# Fitting a nanobody to an Acinetobacter IclR-type protein

This site mixes two kinds of chemistry. Its helices carry aromatic and aliphatic side chains with an acidic residue among them, while the loop leading into them is rich in lysine and arginine. A binder has to cover the greasy groups without stranding the charged ones away from water or a partner.

The target is an HTH iclR-type domain-containing protein from Acinetobacter, possibly just one domain of it. The binder is a 125-residue nanobody. All structures and outcomes here are computer predictions, untested by experiment.

Target sequence: MIKPIRKKLKFVHAFDCFAQIIGLALKTNGRIWSRGVSEHTGVCIRSAQRYLAQLEDYGYLYSDKNTPCGYRPTAKTKQLFEVRG

Starting nanobody: EVQLVESGGGLVQPGGSLRLSCAASGFTFRTSIMAWFRQAPGKEREGVSGIMVIAGLPYYADSVKGRFTISSDNAKNTVYLQMNSLRPEDTAVYYCARFNLFNLRSRDPDGPDYWGKGTLVTVSS

Predicted complex (target, then binder):
């Protein structure tokens, strides 16, 4: 009944990944990278990179321009999510 | 009781615009993903756009990117779909739908918790 099959709802998978990445960024002391996101969410590195870029474009993360490139939550993200708990 | 009430559908010429609204009640709006699906006659229902309400974070199907914009007004518990540059292939019944954000990870993704009754959009000369 309640089930692991996540078949046709690409929106649901994408939003689940976004929520996981935001949570990871807020609980990590320091920056997060595509590899850590991939390990945390289970998506491949390329997908992790794409999701990180999208979250930056929308103002939820920012990149630090280092090598390797890392990401941190913006003040907007901290204000929206850190009081949750 | 849960209600999702769509409005704003109608007949419009190709290249025109419509704004759909979905007024929501009976559940916690800020912890929702609100989404628009559509179904054209003889076709499967397909996802169009969604928004993570708490973050204002949108998602768009490739077929509508750049033409449609989703938004929410949290004070009014309402989600909007601004549809621009409409094409005949956008003709469909548009449904508002709700997912519980915190139920996505641990649950069967059977689809939304709730559906609206739909609003018809017809794009025709």
């Amino acid at each position: 009944m309640i089930k692991p099959i996540r078949k046709k709802l690409k929106f649901v998978h994408a939003f689940d990944c976004f929520a996981q990445i935001i949570g990871l960024a807020l609980k990590t002391n320091g920056r997060i990278w595509s590899r850590g996101v991939s390990e945390h969410t289970g998506v491949c590195i390329r997908s992790a990179q794409r999701y990180l870029a999208q979250l930056e474009d929308y103002g939820y993360l920012y990149s630090d321009k280092n090598t390797p490139c890392g990401y941190r939550p913006t003040a907007k993200t901290k204000q929206l999510f850190e009081v949750r708990g | 009781e849960v209600q999702l009430v769509e409005s704003g559908g109608g007949l419009v010429q190709p290249g025109g615009s419509l704004r759909l609204s979905c007024a929501a009640s009976g559940f916690t709006f800020r912890t929702s993903i609100m989404a628009w699906f559509r179904q054209a006659p003889g076709k499967e229902r397909e996802g169009v756009s969604g928004i993570m309400v708490i973050a204002g974070l949108p998602y768009y199907a490739d077929s509508v990117k750049g033409r449609f914009t989703i938004s929410s007004d949290n004070a009014k518990n309402t989600v909007y779909l601004q549809m621009n540059s409409l094409r005949p292939e956008d003709t469909a019944v548009y449904y508002c739908a709700r997912f519980n954000l915190f139920n996505l990870r641990s649950r069967d993704p059977d689809g939304p918790d709730y559906w609206g009754k739909g609003t018809l959009v017809t794009v025709s000369s």

Numbering runs sequentially along each chain, with no antibody scheme. At the start, the nanobody's CDR2 loop lies against target F15, F18, Y58, Y60 and F81, and CDR3 reaches target V12 and D16. All mutations are in the binder, and each mutant is compared with the parent, the best design so far.

## P to Y at position 109, G to E at position 111

What happens when two CDR3 positions take larger side chains?

Result: The modelled interaction gets stronger, and this mutant becomes the parent. Binder P109 only grazes target K3 and L9, whereas Y109 packs against target P4. Binder G111 brushes target L9, and E111 brushes target I2. The pose also shifts: binder D110 now hydrogen bonds to the target's L9 backbone and binder L101 meets target A19, while binder Y59 leaves target A14. The gain may come from this reseating as much as from either side chain.

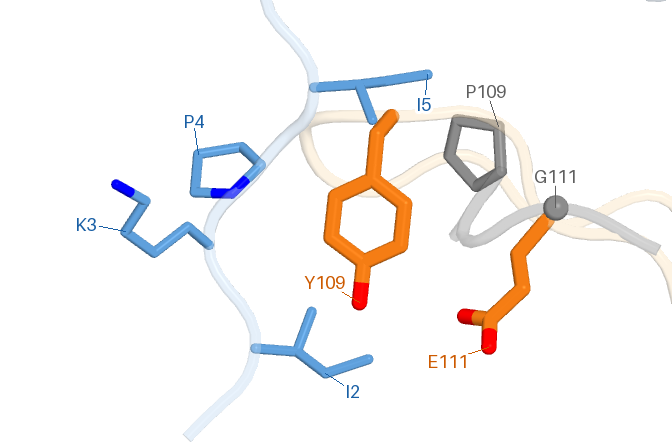
Positions 109 (P to Y) and 111 (G to E) near target I2, K3, P4 and I5, with the old binder overlaid on the new pose, old side chains gray, new ones orange and target residues blue. The close-ups each come from a single predicted structure, whose polar contacts are dashed; the text goes by what most predictions agree on, which may be fewer bonds.

## F to L at position 99, L to F at position 101

How does CDR3 respond when a ring and a branched chain trade places?

Result: The swap is predicted to diminish binding sharply, so the parent stays. In the parent, F99 rests on target L9, F11 and V12, and L101 on target A19. The mutant cannot be placed reliably. Both positions remain hydrophobic, which suggests that shape matters here.

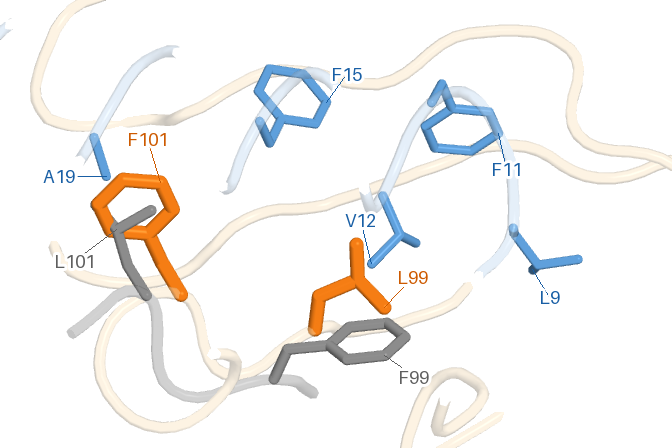
Positions 99 (F to L) and 101 (L to F) with target L9, F11, V12, F15 and A19.

## A to L at position 55

What does a longer aliphatic side chain do in CDR2?

Result: Leucine is expected to help, and it is carried forward. Binder A55 touches target Y60 and makes a backbone hydrogen bond to it. Leucine keeps both and also reaches target I22 and F81. It probably fills a hydrophobic hollow that alanine's methyl group leaves partly empty.

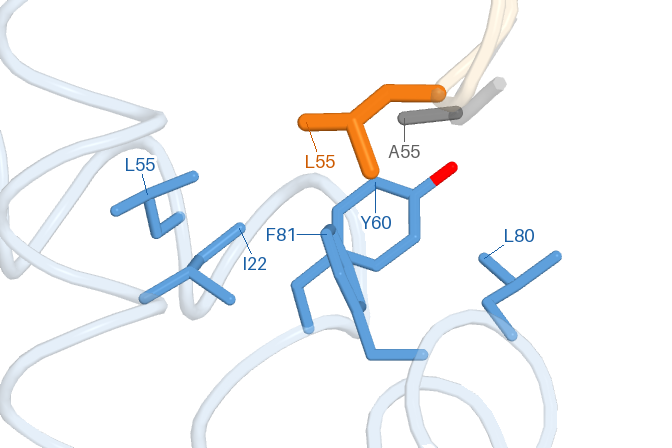
Position 55 (A to L) among target I22, L55, Y60, L80 and F81.

## R to S at position 105, Y to D at position 109

How do two small polar residues fare in CDR3?

Result: The modelled interaction gets weaker, and the parent is kept. Binder R105 packs against and hydrogen bonds to target Q20, but serine scarcely reaches Q20 or D16. Binder Y109, by now lying on target K7, gives way to an aspartate with no lasting contact. Framework residues F37 and W115 also lose target I5. Lost reach is a plausible cause at either position.

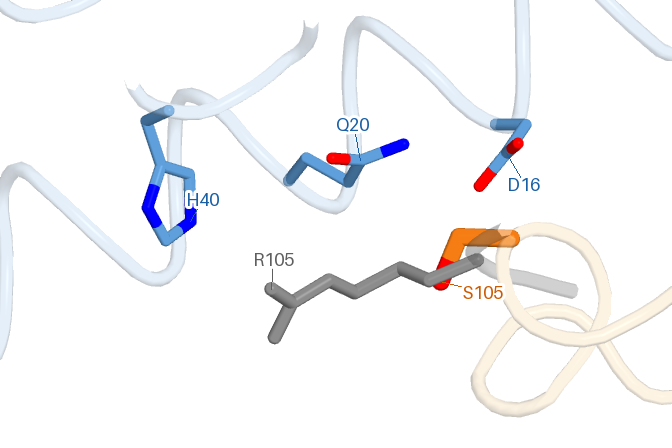
Position 105 (R to S) with target D16, Q20 and H40.

## R to F at position 30

What if an aromatic ring replaces a positive charge in CDR1?

Result: Predicted binding is essentially unchanged, so the parent stays. Binder R30 hydrogen bonds to the backbone of target L80, while phenylalanine packs against that residue instead. One kind of contact seems to compensate for the other.

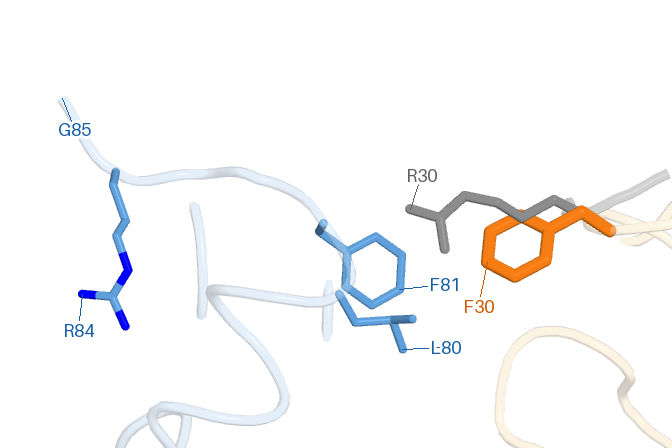
Position 30 (R to F) near target L80, F81, R84 and G85.

## G to A at position 50, L to F at position 55

What comes of adding bulk at two CDR2 positions?

Result: The pair is expected to hurt and is dropped. Binder A50 packs against target F11, which glycine only skims. Binder F55 retains leucine's contacts and adds target L80. Further contacts appear elsewhere, including binder E111 with target I5. These gains do not explain the decline, although crowding at either position is possible.

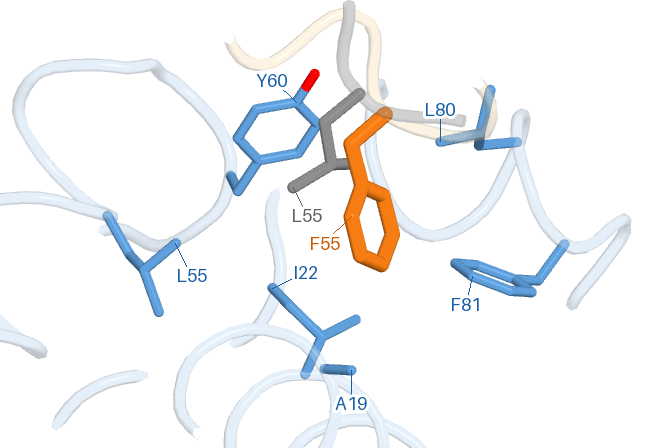
Position 55 (L to F) with target A19, I22, L55, Y60, L80 and F81.

## Y to P at position 109

What happens when this CDR3 position returns to its starting residue?

Result: The modelled interaction holds about level, and the parent keeps Y109. Tyrosine lies along target K7, whereas proline merely brushes target V12, and binder D110 loses its own contact with V12. The ring therefore looks dispensable in this parent, hinting that E111 matters more to the first mutant's gain.

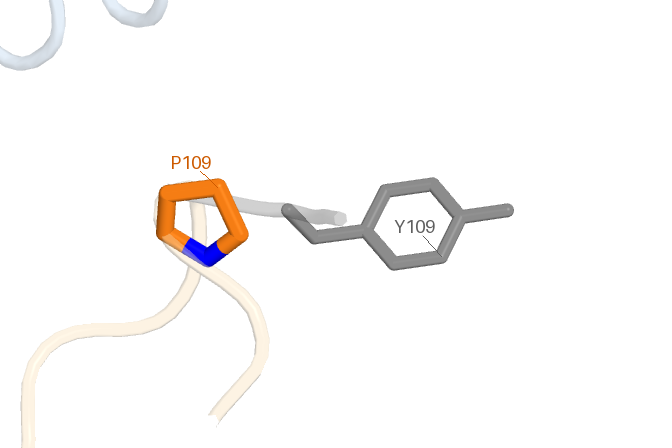
Position 109 (Y to P), with the old binder overlaid on the new pose and no target residue near enough to draw.

## L to F at position 101, L to Y at position 104

How does CDR3 take to aromatic rings in place of two leucines?

Result: Predicted binding falls steeply, and the parent stands. Binder L101 sits on target F15 and A19, and L104 on target V12 and D16. With both rings present, no dependable pose emerges. F101 is shared with the earlier mutant that could not be placed, making it a suspect, though it is never tested alone.

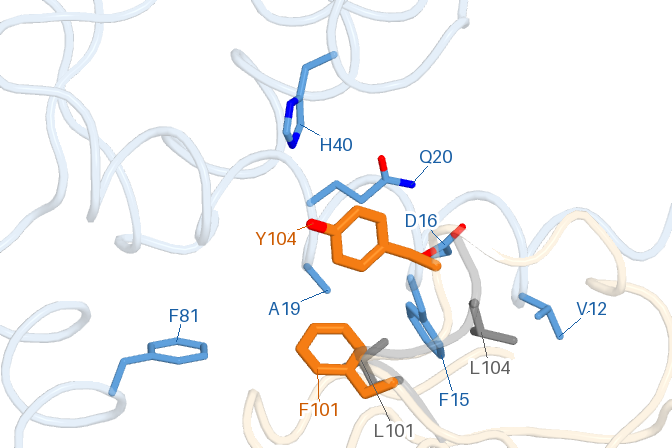
Positions 101 (L to F) and 104 (L to Y), overlaid on the parent's pose near target V12, F15, D16 and A19.

## L to D at position 55

What does a negative charge do at this CDR2 position?

Result: Aspartate is predicted to diminish binding severely and is discarded. The parent's leucine nestles among target I22, Y60 and F81, but the mutant has no credible placement. Aspartate is similar in size, so the likely problem is the cost of stripping water from a charge in hydrophobic surroundings.

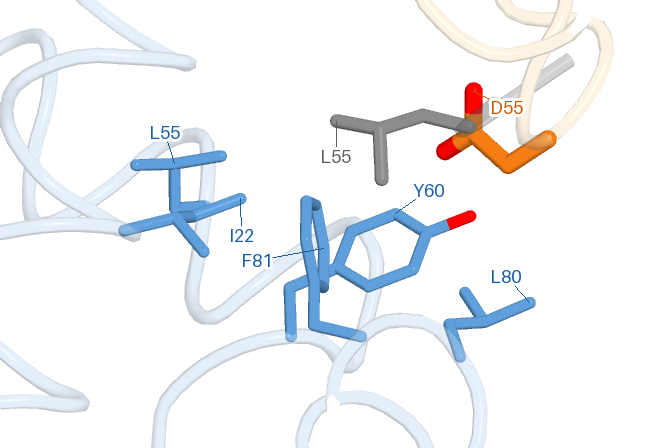
Position 55 (L to D), overlaid on the parent's pose with target I22, Y60, L80 and F81.

## I to W at position 54, L to Y at position 55

How do neighbouring large aromatics fare in CDR2?

Result: The modelled interaction gets much weaker, leaving the parent in place. Binder I54 packs against target F81, while tryptophan meets L80 instead. Tyrosine at 55 keeps the same partners as leucine. Binder R30 loses its hydrogen bond to the target's L80 backbone, and binder M52 loses target A19. The rings may be pushing nearby residues out of position.

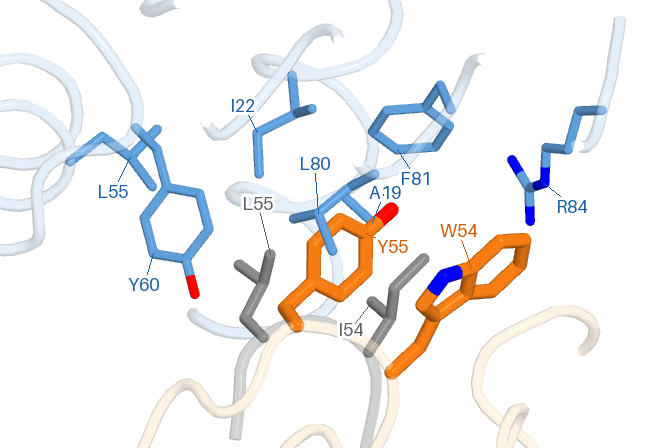
Positions 54 (I to W) and 55 (L to Y) near target I22, Y60, L80 and F81.

## M to F at position 52, L to S at position 55

What if one CDR2 side chain grows while another shrinks?

Result: This combination is expected to hurt badly and is not kept. Binder M52 spans target F15, F18 and A19, and binder L55 covers target I22, Y60 and F81. The mutant's position on the target is uncertain. A rigid ring may fit less well than flexible methionine, and serine offers little hydrophobic surface, but the effects cannot be separated.

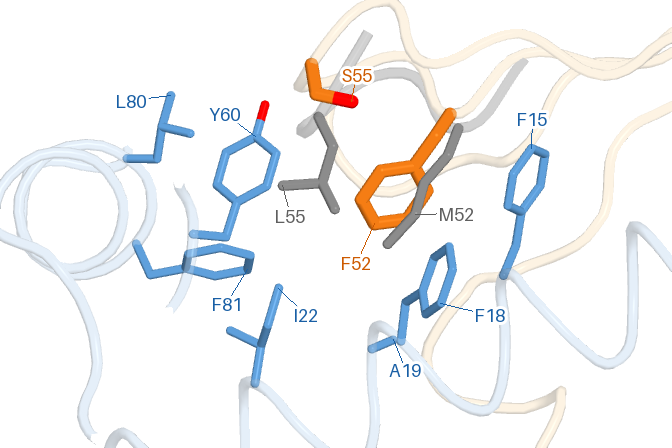
Positions 52 (M to F) and 55 (L to S), overlaid on the parent's pose with target F15, F18, A19, I22, Y60 and F81.

## R to S at position 30, I to R at position 54

What happens when an arginine leaves CDR1 and another appears in CDR2?

Result: Predicted binding drops a long way, so the parent remains. Serine loses binder R30's hydrogen bond to the target's L80 backbone and finds no stable replacement. Binder R54 still packs against target F81, as isoleucine does. It may be unfavorable because it brings a charge to a hydrophobic spot near target R84.

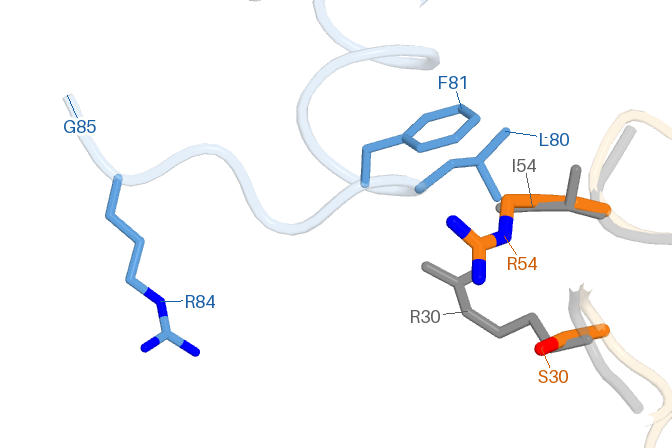
Positions 30 (R to S) and 54 (I to R) with target L80, F81, R84 and G85.

## I to F at position 51, L to Y at position 104

What follows from one new ring in CDR2 and another in CDR3?

Result: The pair is predicted to boost binding and gives a new parent. Binder position 51 hardly touches target F15 with either side chain. Binder Y104 keeps leucine's contact with target D16 but gives up V12. Elsewhere, binder I33 gains target F11, and binder R107 makes a backbone hydrogen bond to target K8, so the benefit may be indirect. That Y104 is accepted here adds to the suspicion against F101.

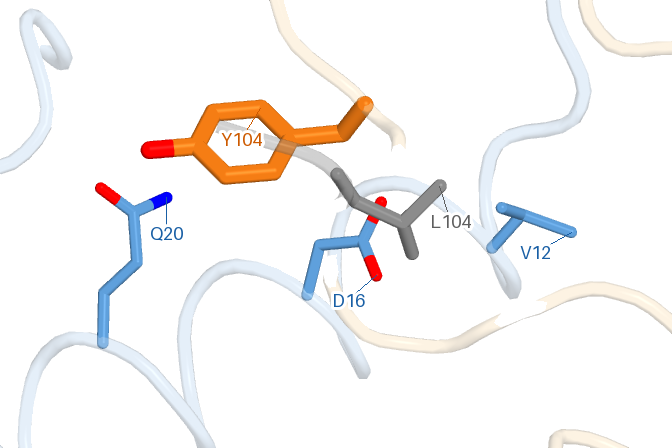
Position 104 (L to Y) with target V12, D16 and Q20.

## M to T at position 52, Y to F at position 59

How does CDR2 handle a shorter side chain together with the loss of a hydroxyl?

Result: The modelled interaction gets far weaker, and the parent is retained. Binder M52 covers target F15, F18 and A19, while binder Y59 lies against target F11 and F15. The mutant yields no trustworthy pose. Threonine may be too short and polar for this patch, though the missing tyrosine hydroxyl could matter too.

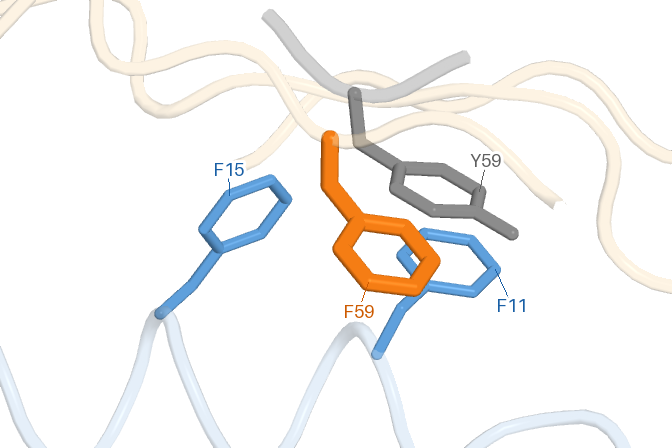
Position 59 (Y to F) beside target F11 and F15.

## F to Y at position 102, N to R at position 103

What do an added hydroxyl and a positive charge do in CDR3?

Result: Together they are expected to help, and both pass into the parent. Binder Y102 rests on target A19 just as phenylalanine does. Binder N103 has no consistent partner, but arginine forms a salt bridge with target D16, as R105 now does too. Charge pairing probably outweighs the losses, which include the I33 and R107 contacts just gained, and the closeness of binder D110 to the like-charged D16. Neither mutation is tested alone.

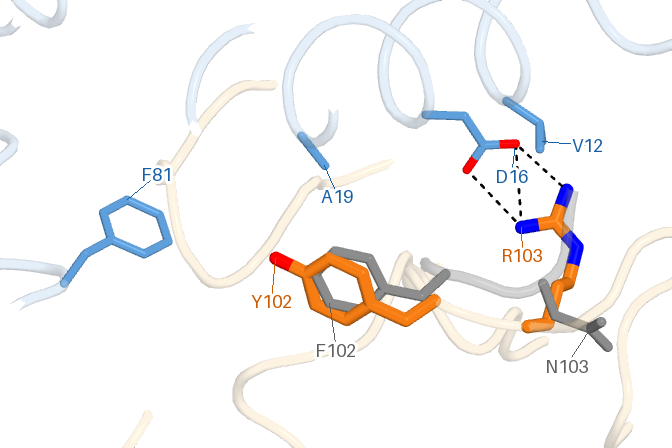
Positions 102 (F to Y) and 103 (N to R) with target V12, D16, A19 and F81.

## A to M at position 35, D to V at position 110

How do more hydrophobic residues fare in CDR1 and CDR3?

Result: These mutations are predicted to diminish binding, so neither is kept. Binder M35 adds target L9 to alanine's contact with F11. Binder D110 hydrogen bonds to the backbone of target K7 and L9 and packs against L9 and V12, while valine keeps only the L9 packing. Binder R103 also loses its salt bridge. Removing the negative charge near target D16 apparently does not repay these losses.

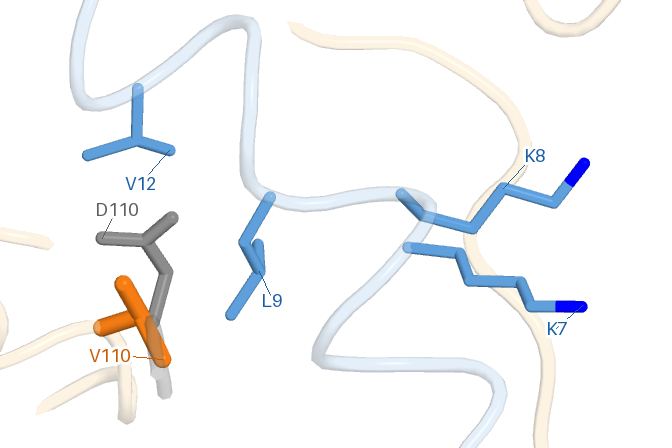
Position 110 (D to V) with target K7, K8, L9 and V12.

## I to R at position 54, Y to Q at position 109

What happens with an arginine in CDR2 and a glutamine in CDR3?

Result: The modelled interaction gets much weaker, and the parent stays. Binder R54 again touches target F81. In this parent, Y109 hydrogen bonds to target R6 and packs against R6 and K7, whereas glutamine makes no lasting contact. Binder R30's hydrogen bond and R103's salt bridge also disappear. Both mutants carrying R54 do very poorly, which points to it without isolating it.

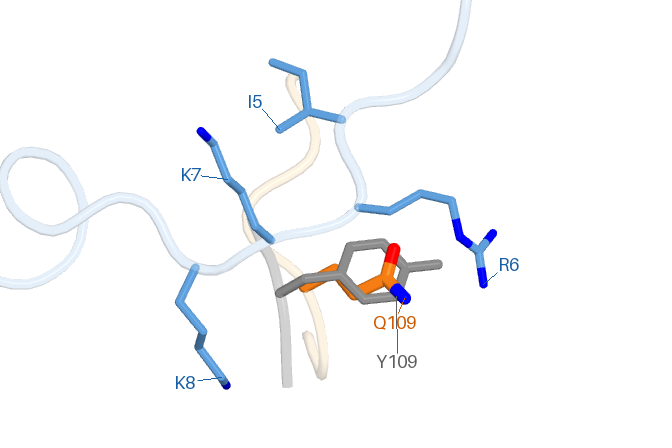
Position 109 (Y to Q) with target I5, R6, K7 and K8.

## The best design

The last parent is the best overall. It carries F51, L55, Y102, R103, Y104, Y109 and E111. Its interface is modelled with confidence, and its predicted binding is far stronger than the starting nanobody's.

Final nanobody: EVQLVESGGGLVQPGGSLRLSCAASGFTFRTSIMAWFRQAPGKEREGVSGFMVILGLPYYADSVKGRFTISSDNAKNTVYLQMNSLRPEDTAVYYCARFNLYRYRSRDYDEPDYWGKGTLVTVSS

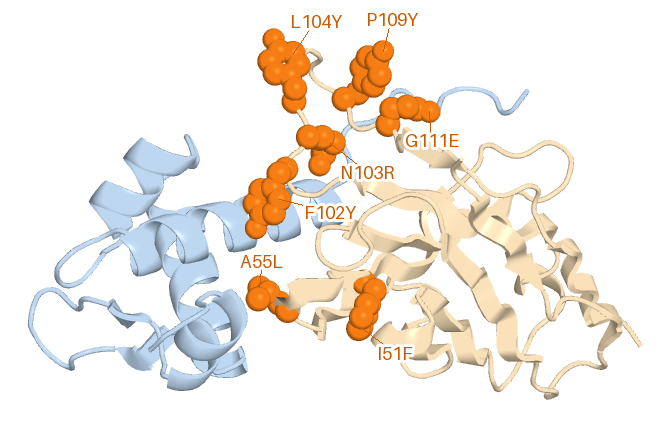
The whole final complex, with the target pale blue, the binder pale orange and side chains that differ from the start as orange spheres.

## What this target wants from a binder

The predictions favor a closely fitted hydrophobic core. Binder M52, I54, L55, L57 and Y59 cover target F11, F15, F18, A19, Y58, Y60 and F81, while binder F99 and L101 meet target L9, V12 and A19. The clearest preference is at binder position 55, where leucine beats both alanine and aspartate.

Around that core, they favor polar partners. Binder R103 and R105 pair with target D16, and binder D110 and E111 hydrogen bond to the backbone of the target's N-terminal loop. The framework helps hold that loop, with F37, Y95 and W115 on its hydrophobic residues and E44 paired with target K7. Binder positions 30 and 109 appear more forgiving, accepting phenylalanine and proline respectively in an earlier parent.

The predictions argue against charge at binder position 55 and probably 54. On the less certain evidence of paired mutations, they also discourage aromatic rings at 54, 55 and 101, and replacing M52 or D110. More contacts alone do not guarantee stronger predicted binding: each side chain has to suit the shape and polarity of its patch.